Mutating a helical minibinder against a DUF1642 protein

The target is a DUF1642 domain-containing protein from Ligilactobacillus salivarius, and the sequence used may represent just one domain of it. Its site spans several strands, their neighbouring loops and one face of a helix, with aromatic and aliphatic side chains set among mostly acidic ones.

Target sequence: MKINKRVLNKRRIECGDVIKVVYNGESAYEEYWFVIKELGGKRYHAVDIATGVAGISADTPSEIEAILCGDAIVDWGIVDAEIDVSN

Starting binder, 91 residues: SREEYERVYGRIYIFLDMLAFLLKKIGINSEDLFERLKSAANRKDIDEALERLEEIYVSLVDKLSPEYREEFIEIYENFREYLEMFRELQQ

All structures and outcomes here were computed, so statements about binding reflect the predicted quality of the interface and were never tested experimentally.

The starting binder lay on the site mainly through helix 1. Its Arg11 reached the target's Tyr23, Glu31 and Asp48, its Ile14, Met18 and Phe21 supplied nonpolar packing, and its Lys25 paired with the target's Asp59. From helix 4, binder Glu71 met target Arg43. Each variant mutated the working design, meaning the best binder so far, and was compared with it.

For R11E, predicted binding to the target was far lower. The binder's Arg11 had formed salt bridges with the target's Glu31 and Asp48 and a hydrogen bond with its Tyr23, whereas the variant could not be placed with confidence. Glutamate would bring a third carboxylate to two already there, so lost attraction and new repulsion probably both contributed.

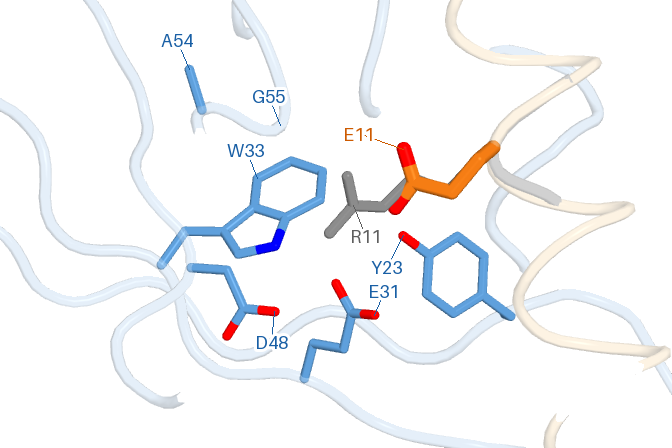
R11E laid onto the earlier pose near target Tyr23, Glu31 and Asp48, with the old side chain gray, the new one orange and target residues blue. In every panel, a dashed line is a polar contact in that particular model; the description keeps to bonds found in a majority of the models.

R11M/E71D amounted to a large downgrade in predicted binding, with no reliable docking. Methionine has much of arginine's reach but cannot pair with the target's acids, and aspartate shortens the binder side chain that had bridged to target Arg43. Either could have done the damage, though both substitutions tried at binder position 11 fit a need for positive charge. The starting binder remained the working design.

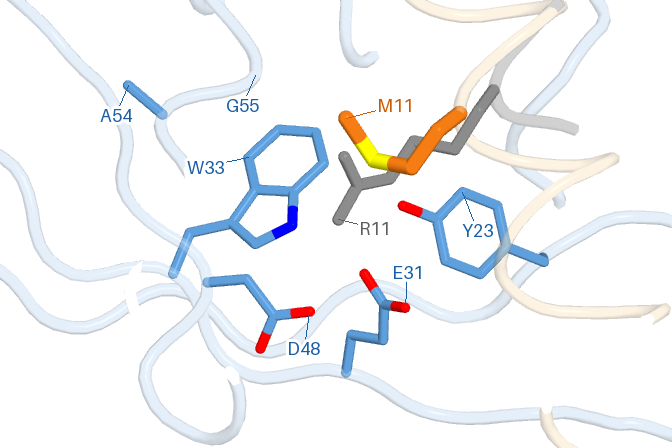
R11M near the target's Tyr23, Glu31, Trp33 and Asp48.

Y9R/Y13H modified helix 1, and the computed affinity rose. The binder's Tyr9 had made no lasting contact, but Arg9 hydrogen bonded to the backbone of target Asn24. His13 rested against target Ala72, as the tyrosine had. The binder's Ile14 also gained packing with target Ile73, and its Met18 with target Ile56. A long, flexible donor is well suited to reaching a loop backbone, but the two mutations were not tested apart. Both were carried forward.

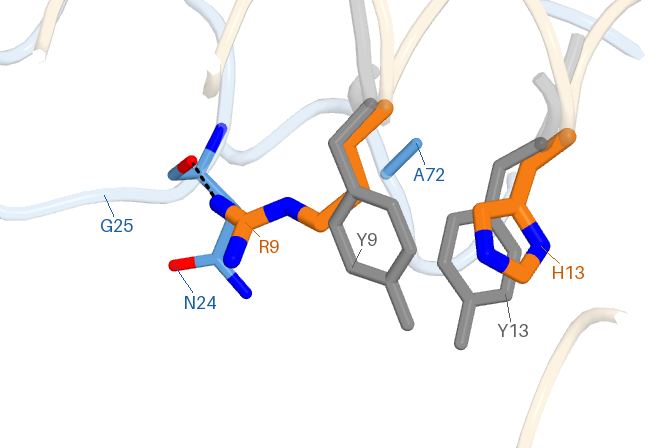
Y9R and Y13H with the target's Asn24, Gly25 and Ala72.

Once D17N/Y82H was made, the binder was predicted to grip about as tightly as the working design. Its Asp17 had leaned on target Ile67; Asn17 kept that contact, touched target Gly70 and hydrogen bonded to the backbone of target Ile67 and Asp71. Binder position 82 stayed off the interface. Meanwhile the binder's Glu3 and Glu6 lost some contacts, so gains and losses may have cancelled. The pair was not kept.

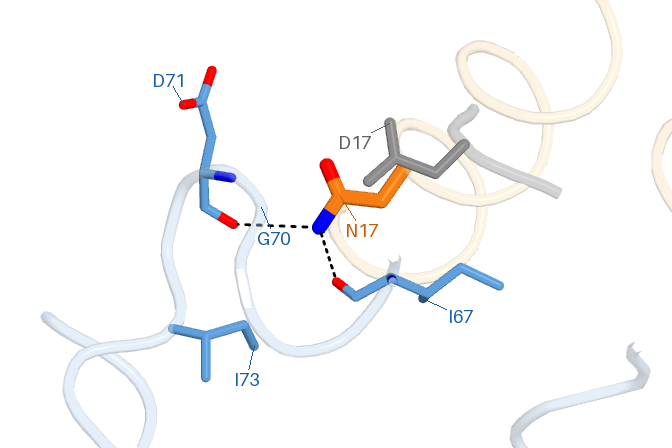
D17N beside the target's Ile67, Gly70, Asp71 and Ile73.

With K25Y/E71Q, expected binding was much lower, and no convincing complex emerged. The binder's Lys25 had bridged to target Asp59, and its Glu71 to target Arg43. Tyrosine and glutamine can hydrogen bond but carry no charge, so two complementary ion pairs were removed at once. That plausibly outweighed any relief from taking the lysine away from the like-charged Arg43, although the cost of each mutation is unknown.

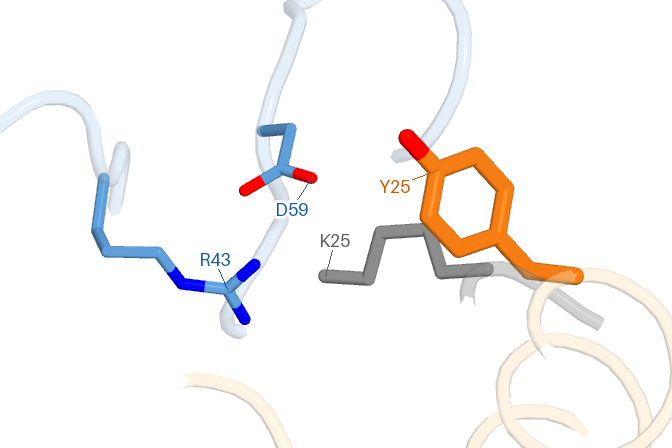
K25Y near the target's Arg43 and Asp59.

M18R/E67Y was a major upgrade to modelled binding. The binder's Met18 had lain against target Ile56 and Ser57. Arg18 packed against target Ser57 and Ile67 and hydrogen bonded to the Ser57 backbone, despite approaching the positive Arg43 of the target. Arginine can serve such a mixed surface because it has an aliphatic stem and a polar tip. On helix 4, binder Glu67 gave up a salt bridge to target Lys42, and the tyrosine replacing it hydrogen bonded to target Asp59. Both mutations entered the working design.

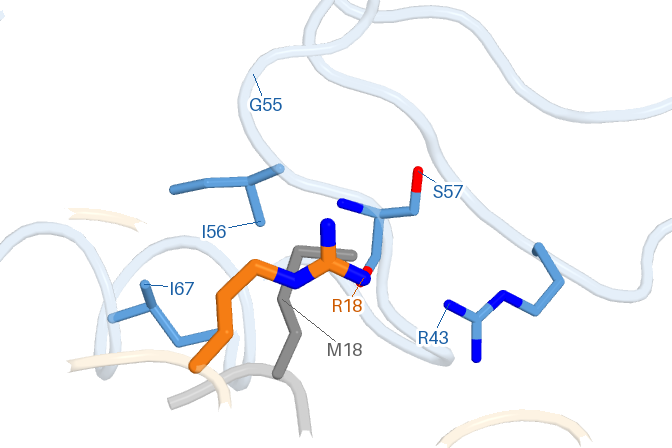
M18R among the target's Arg43, Gly55, Ile56, Ser57 and Ile67.

R7I/G10Y altered the early turns of helix 1, and predicted affinity fell sharply, leaving the binding mode uncertain. The binder's Arg7 had packed against target Tyr29, while its Gly10 only grazed target Tyr23 and Ala72. A glycine facing the partner may be what allows a helix to approach closely, in which case a tyrosine ring would not fit. The shorter, branched isoleucine could also have spoiled the Tyr29 contact.

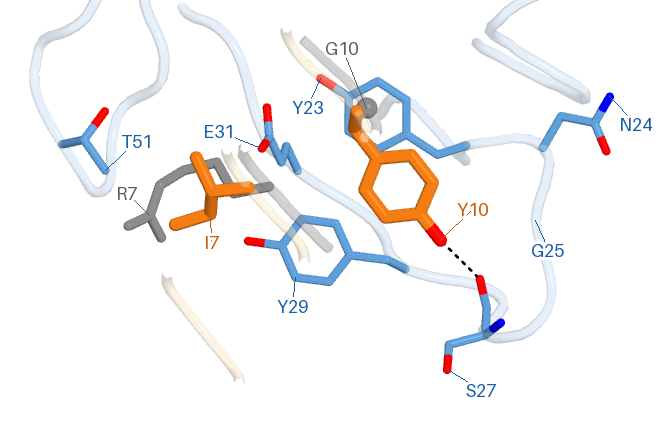
R7I and G10Y with target residues including Tyr23, Asn24, Tyr29 and Glu31.

After R18K/E74L, the binder was expected to hold the target far more loosely, and its placement was unreliable. Lysine kept the charge at binder position 18 but lacked the broad guanidinium group of the arginine that had bonded to the target's Ser57 backbone. Leucine removed a salt bridge from binder Glu74 to target Arg43. A positive side chain may therefore have been left near Arg43 with less acid to offset it, but the two effects could not be separated.

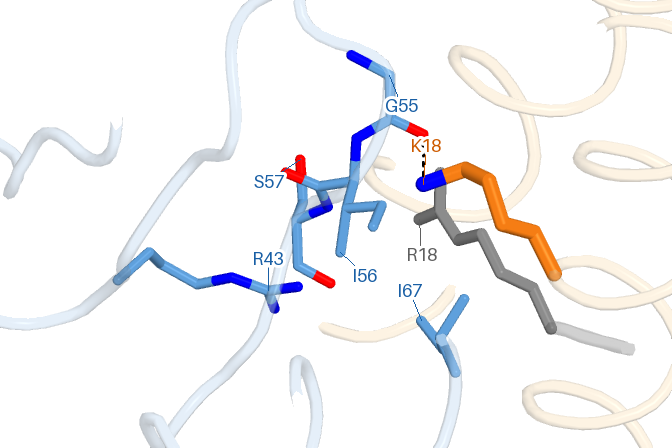
R18K near the target's Arg43, Ser57 and Ile67.

For R18M alone, computed binding was much lower. The restored methionine packed against target Ile56 and Ile67 but could not reproduce the arginine's hydrogen bond to the Ser57 backbone. The binder's Ile14 also lost target Ala72, and its Asp17 lost target Gly70. Since Tyr67 was still in the binder, this reversion showed that Arg18 mattered in this background, perhaps by helping to seat the helix. The arginine stayed.

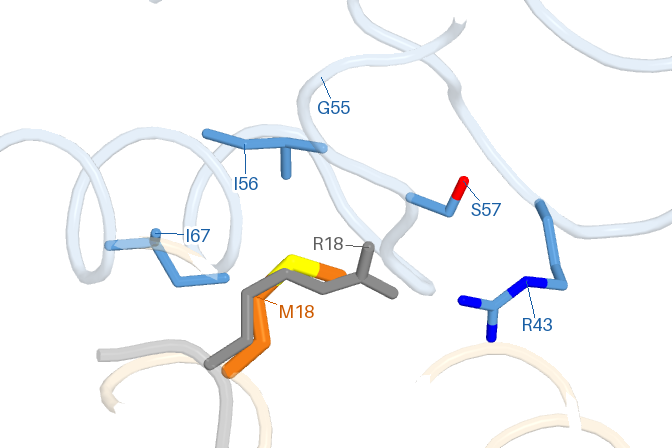
R18M with the target's Gly55, Ile56, Ser57 and Ile67.

R7F/E74M counted as a severe downgrade in predicted binding, and the model found no dependable arrangement. Phenylalanine might in principle stack on target Tyr29, where binder Arg7 had packed, but it removed a positive charge near the target's Glu31 and Asp48. Methionine abolished the bridge from binder Glu74 to target Arg43. Positions 7 and 74 had each now featured in two heavy losses, always alongside another mutation, so the case against changing either was circumstantial.

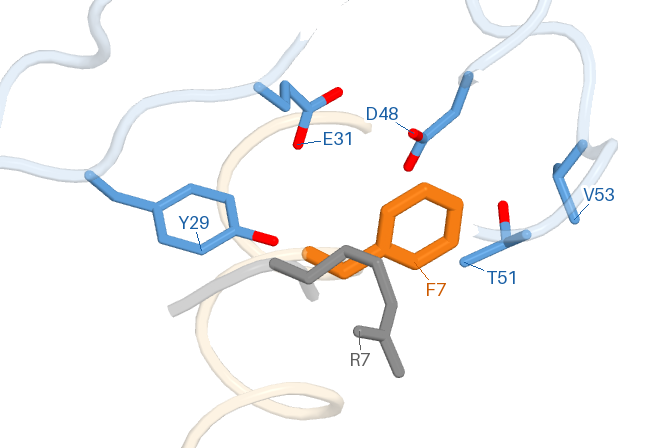
R7F near the target's Tyr29, Glu31, Asp48 and Val53.

I14Q/R18Y changed the middle of helix 1, and modelled affinity dropped steeply, with no trustworthy pose. The binder's Ile14 had sat among the target's Tyr23, Trp33, Ala72 and Ile73, where burying a glutamine amide would probably be costly. Tyrosine, in turn, put a rigid ring where the flexible Arg18 had reached the target backbone. Either change could account for the result.

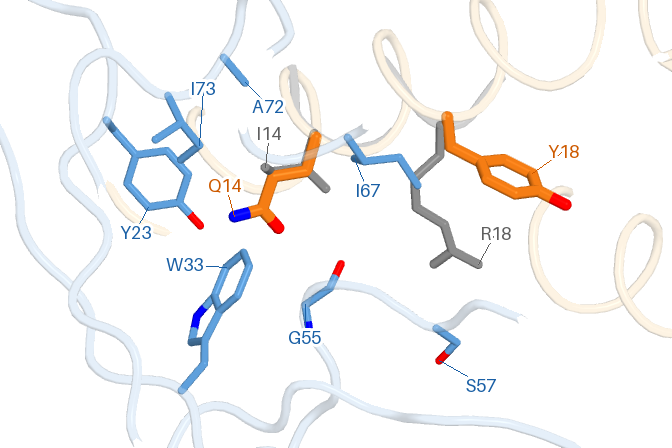
I14Q and R18Y laid onto the earlier pose, with target Tyr23, Trp33, Ser57 and Ile67 among the residues drawn.

With I14L in place, the binder was predicted to grip more tightly than the working design. Leucine kept the contact with target Trp33 but exchanged the target's Tyr23, Ala72 and Ile73 for its Gly55 and Ile56. The binder's Arg11 gained a hydrogen bond to the backbone of target Ala54, and its Arg18 now bonded to that of target Gly55. Moving the side chain's branch one carbon outward apparently let the helix settle better against this stretch, with no change in size. Leu14 was carried forward.

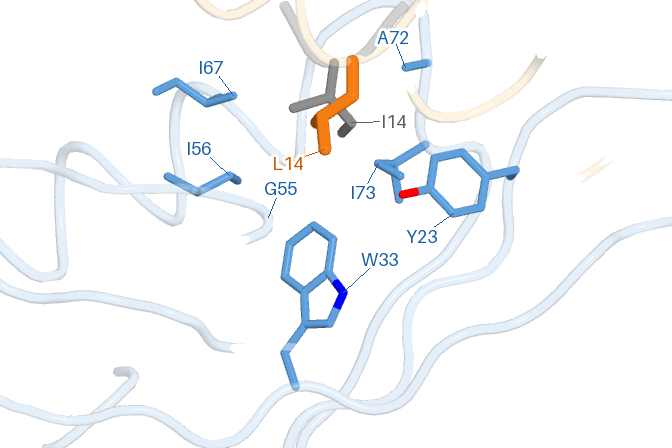
I14L among target residues including Tyr23, Trp33, Gly55 and Ile56.

For R2E/Y67F, expected binding was far lower. Binder position 2 made no persistent contact before or after. Phenylalanine lacked the hydroxyl through which binder Tyr67 had bonded to target Asp59, and the ring no longer touched the target consistently. The binder also lost the bridge from Lys25 to Asp59 and the bond from Arg18 to target Gly55. The missing hydroxyl is the more direct explanation, although reversing a charge near an acidic surface could also have hurt.

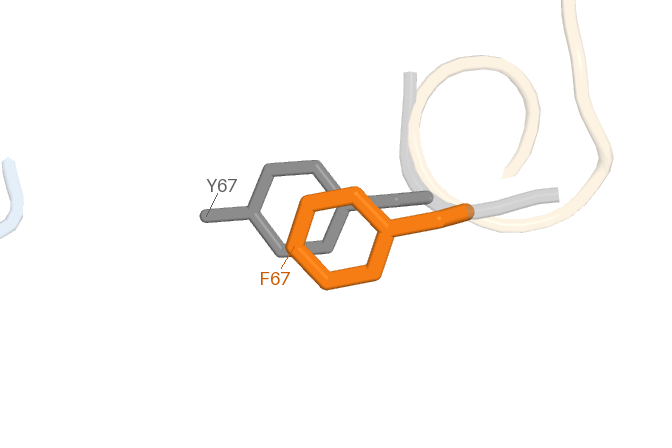
Y67F, with the old binder laid onto the new pose and no target residue close enough to draw.

K38R/E55S was neutral for predicted binding. On binder helix 2, Lys38 had formed a salt bridge with target Asp71, which the arginine only brushed. Position 55, on binder helix 3, stayed clear of the target either way. The bridge thus seemed to contribute little, as is common for exposed ion pairs, and the working design was unchanged.

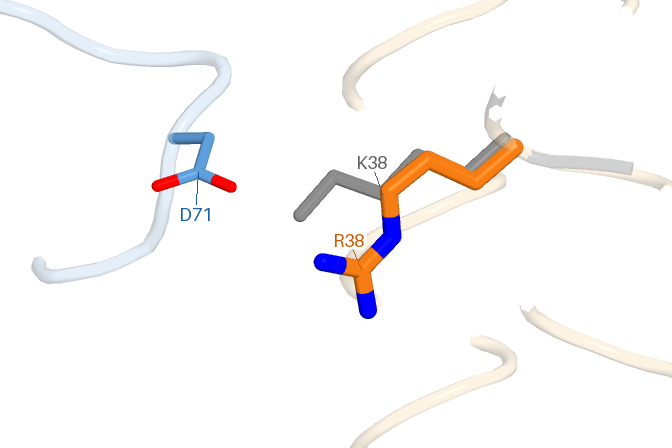
K38R beside the target's Asp71.

E35A modified helix 2, and the computed affinity held steady. Neither the binder's glutamate nor the alanine engaged the target, consistent with a position outside the interface. The mutation was not retained.

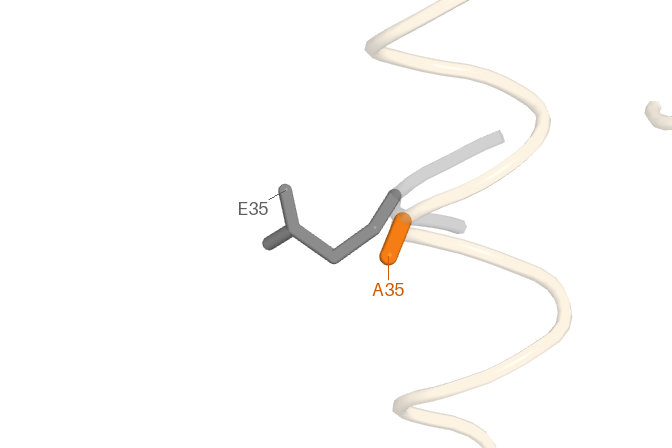
E35A, with no target residue near enough to be shown.

Once E3R/R18M was made, the predicted grip was about as tight as the working design's. Binder Arg3 packed against target Tyr29, which Glu3 had scarcely reached. Met18 kept the packing against target Ile56 and Ile67 but lost the bond to the Gly55 backbone. R18M had been very costly earlier, so Arg3 may have compensated, or Leu14 may have made the binder less dependent on Arg18. The contacts did not settle which, and the pair was not adopted.

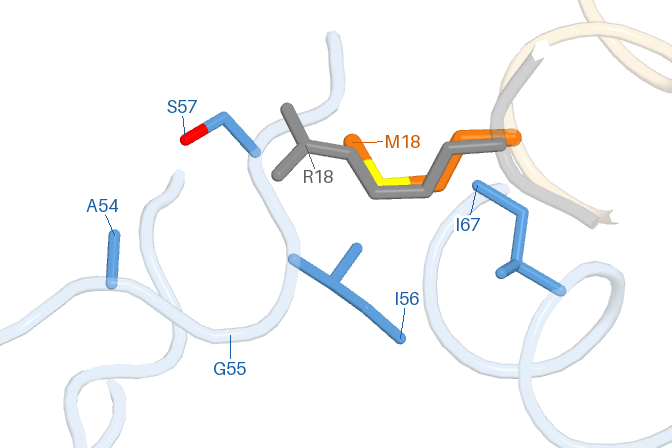
R18M alongside the target's Ala54, Gly55, Ile56, Ser57 and Ile67.

The best design overall was the one reached with I14L, carrying Y9R/Y13H/I14L/M18R/E67Y. Its interface was modelled with confidence, and its predicted binding was far better than that of the starting binder.

Final binder: SREEYERVRGRIHLFLDRLAFLLKKIGINSEDLFERLKSAANRKDIDEALERLEEIYVSLVDKLSPYYREEFIEIYENFREYLEMFRELQQ

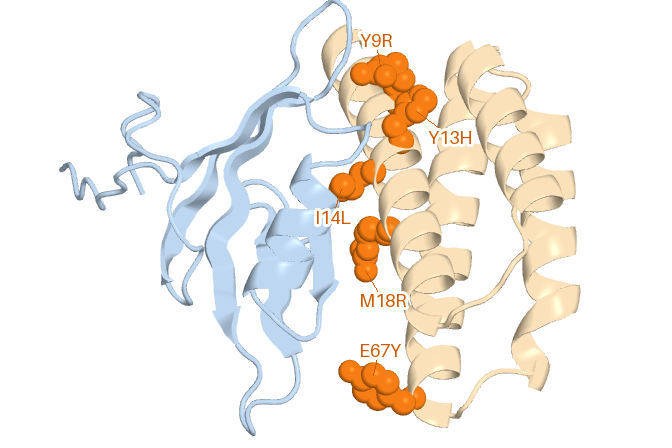
The final complex, with the target pale blue, the binder pale orange and the side chains that differ from the start as orange spheres.

Taken together, the predictions favored a helix combining a nonpolar centre with well-placed polar anchors. They favored arginine at binder position 11, facing the target's Tyr23, Glu31 and Asp48, and leucine over isoleucine at 14, against the target's Trp33, Gly55 and Ile56. Arginine at 18 offered both packing and a backbone hydrogen bond, though methionine was tolerated alongside Arg3 and Leu14. Binder Phe21 covered the target's Glu63, Ala66 and Ile67 but was never varied.

On evidence from paired mutations, the models also preferred the binder's Arg9 with His13, its Lys25 and the Tyr67 hydroxyl toward target Asp59, and its glutamates at 71 and 74, which had paired with target Arg43. They argued most clearly against an acid at binder position 11, and more tentatively against bulk at 10, a polar residue at 14, a nonpolar one at 7, and removing the charges around the target's Arg43 and Asp59.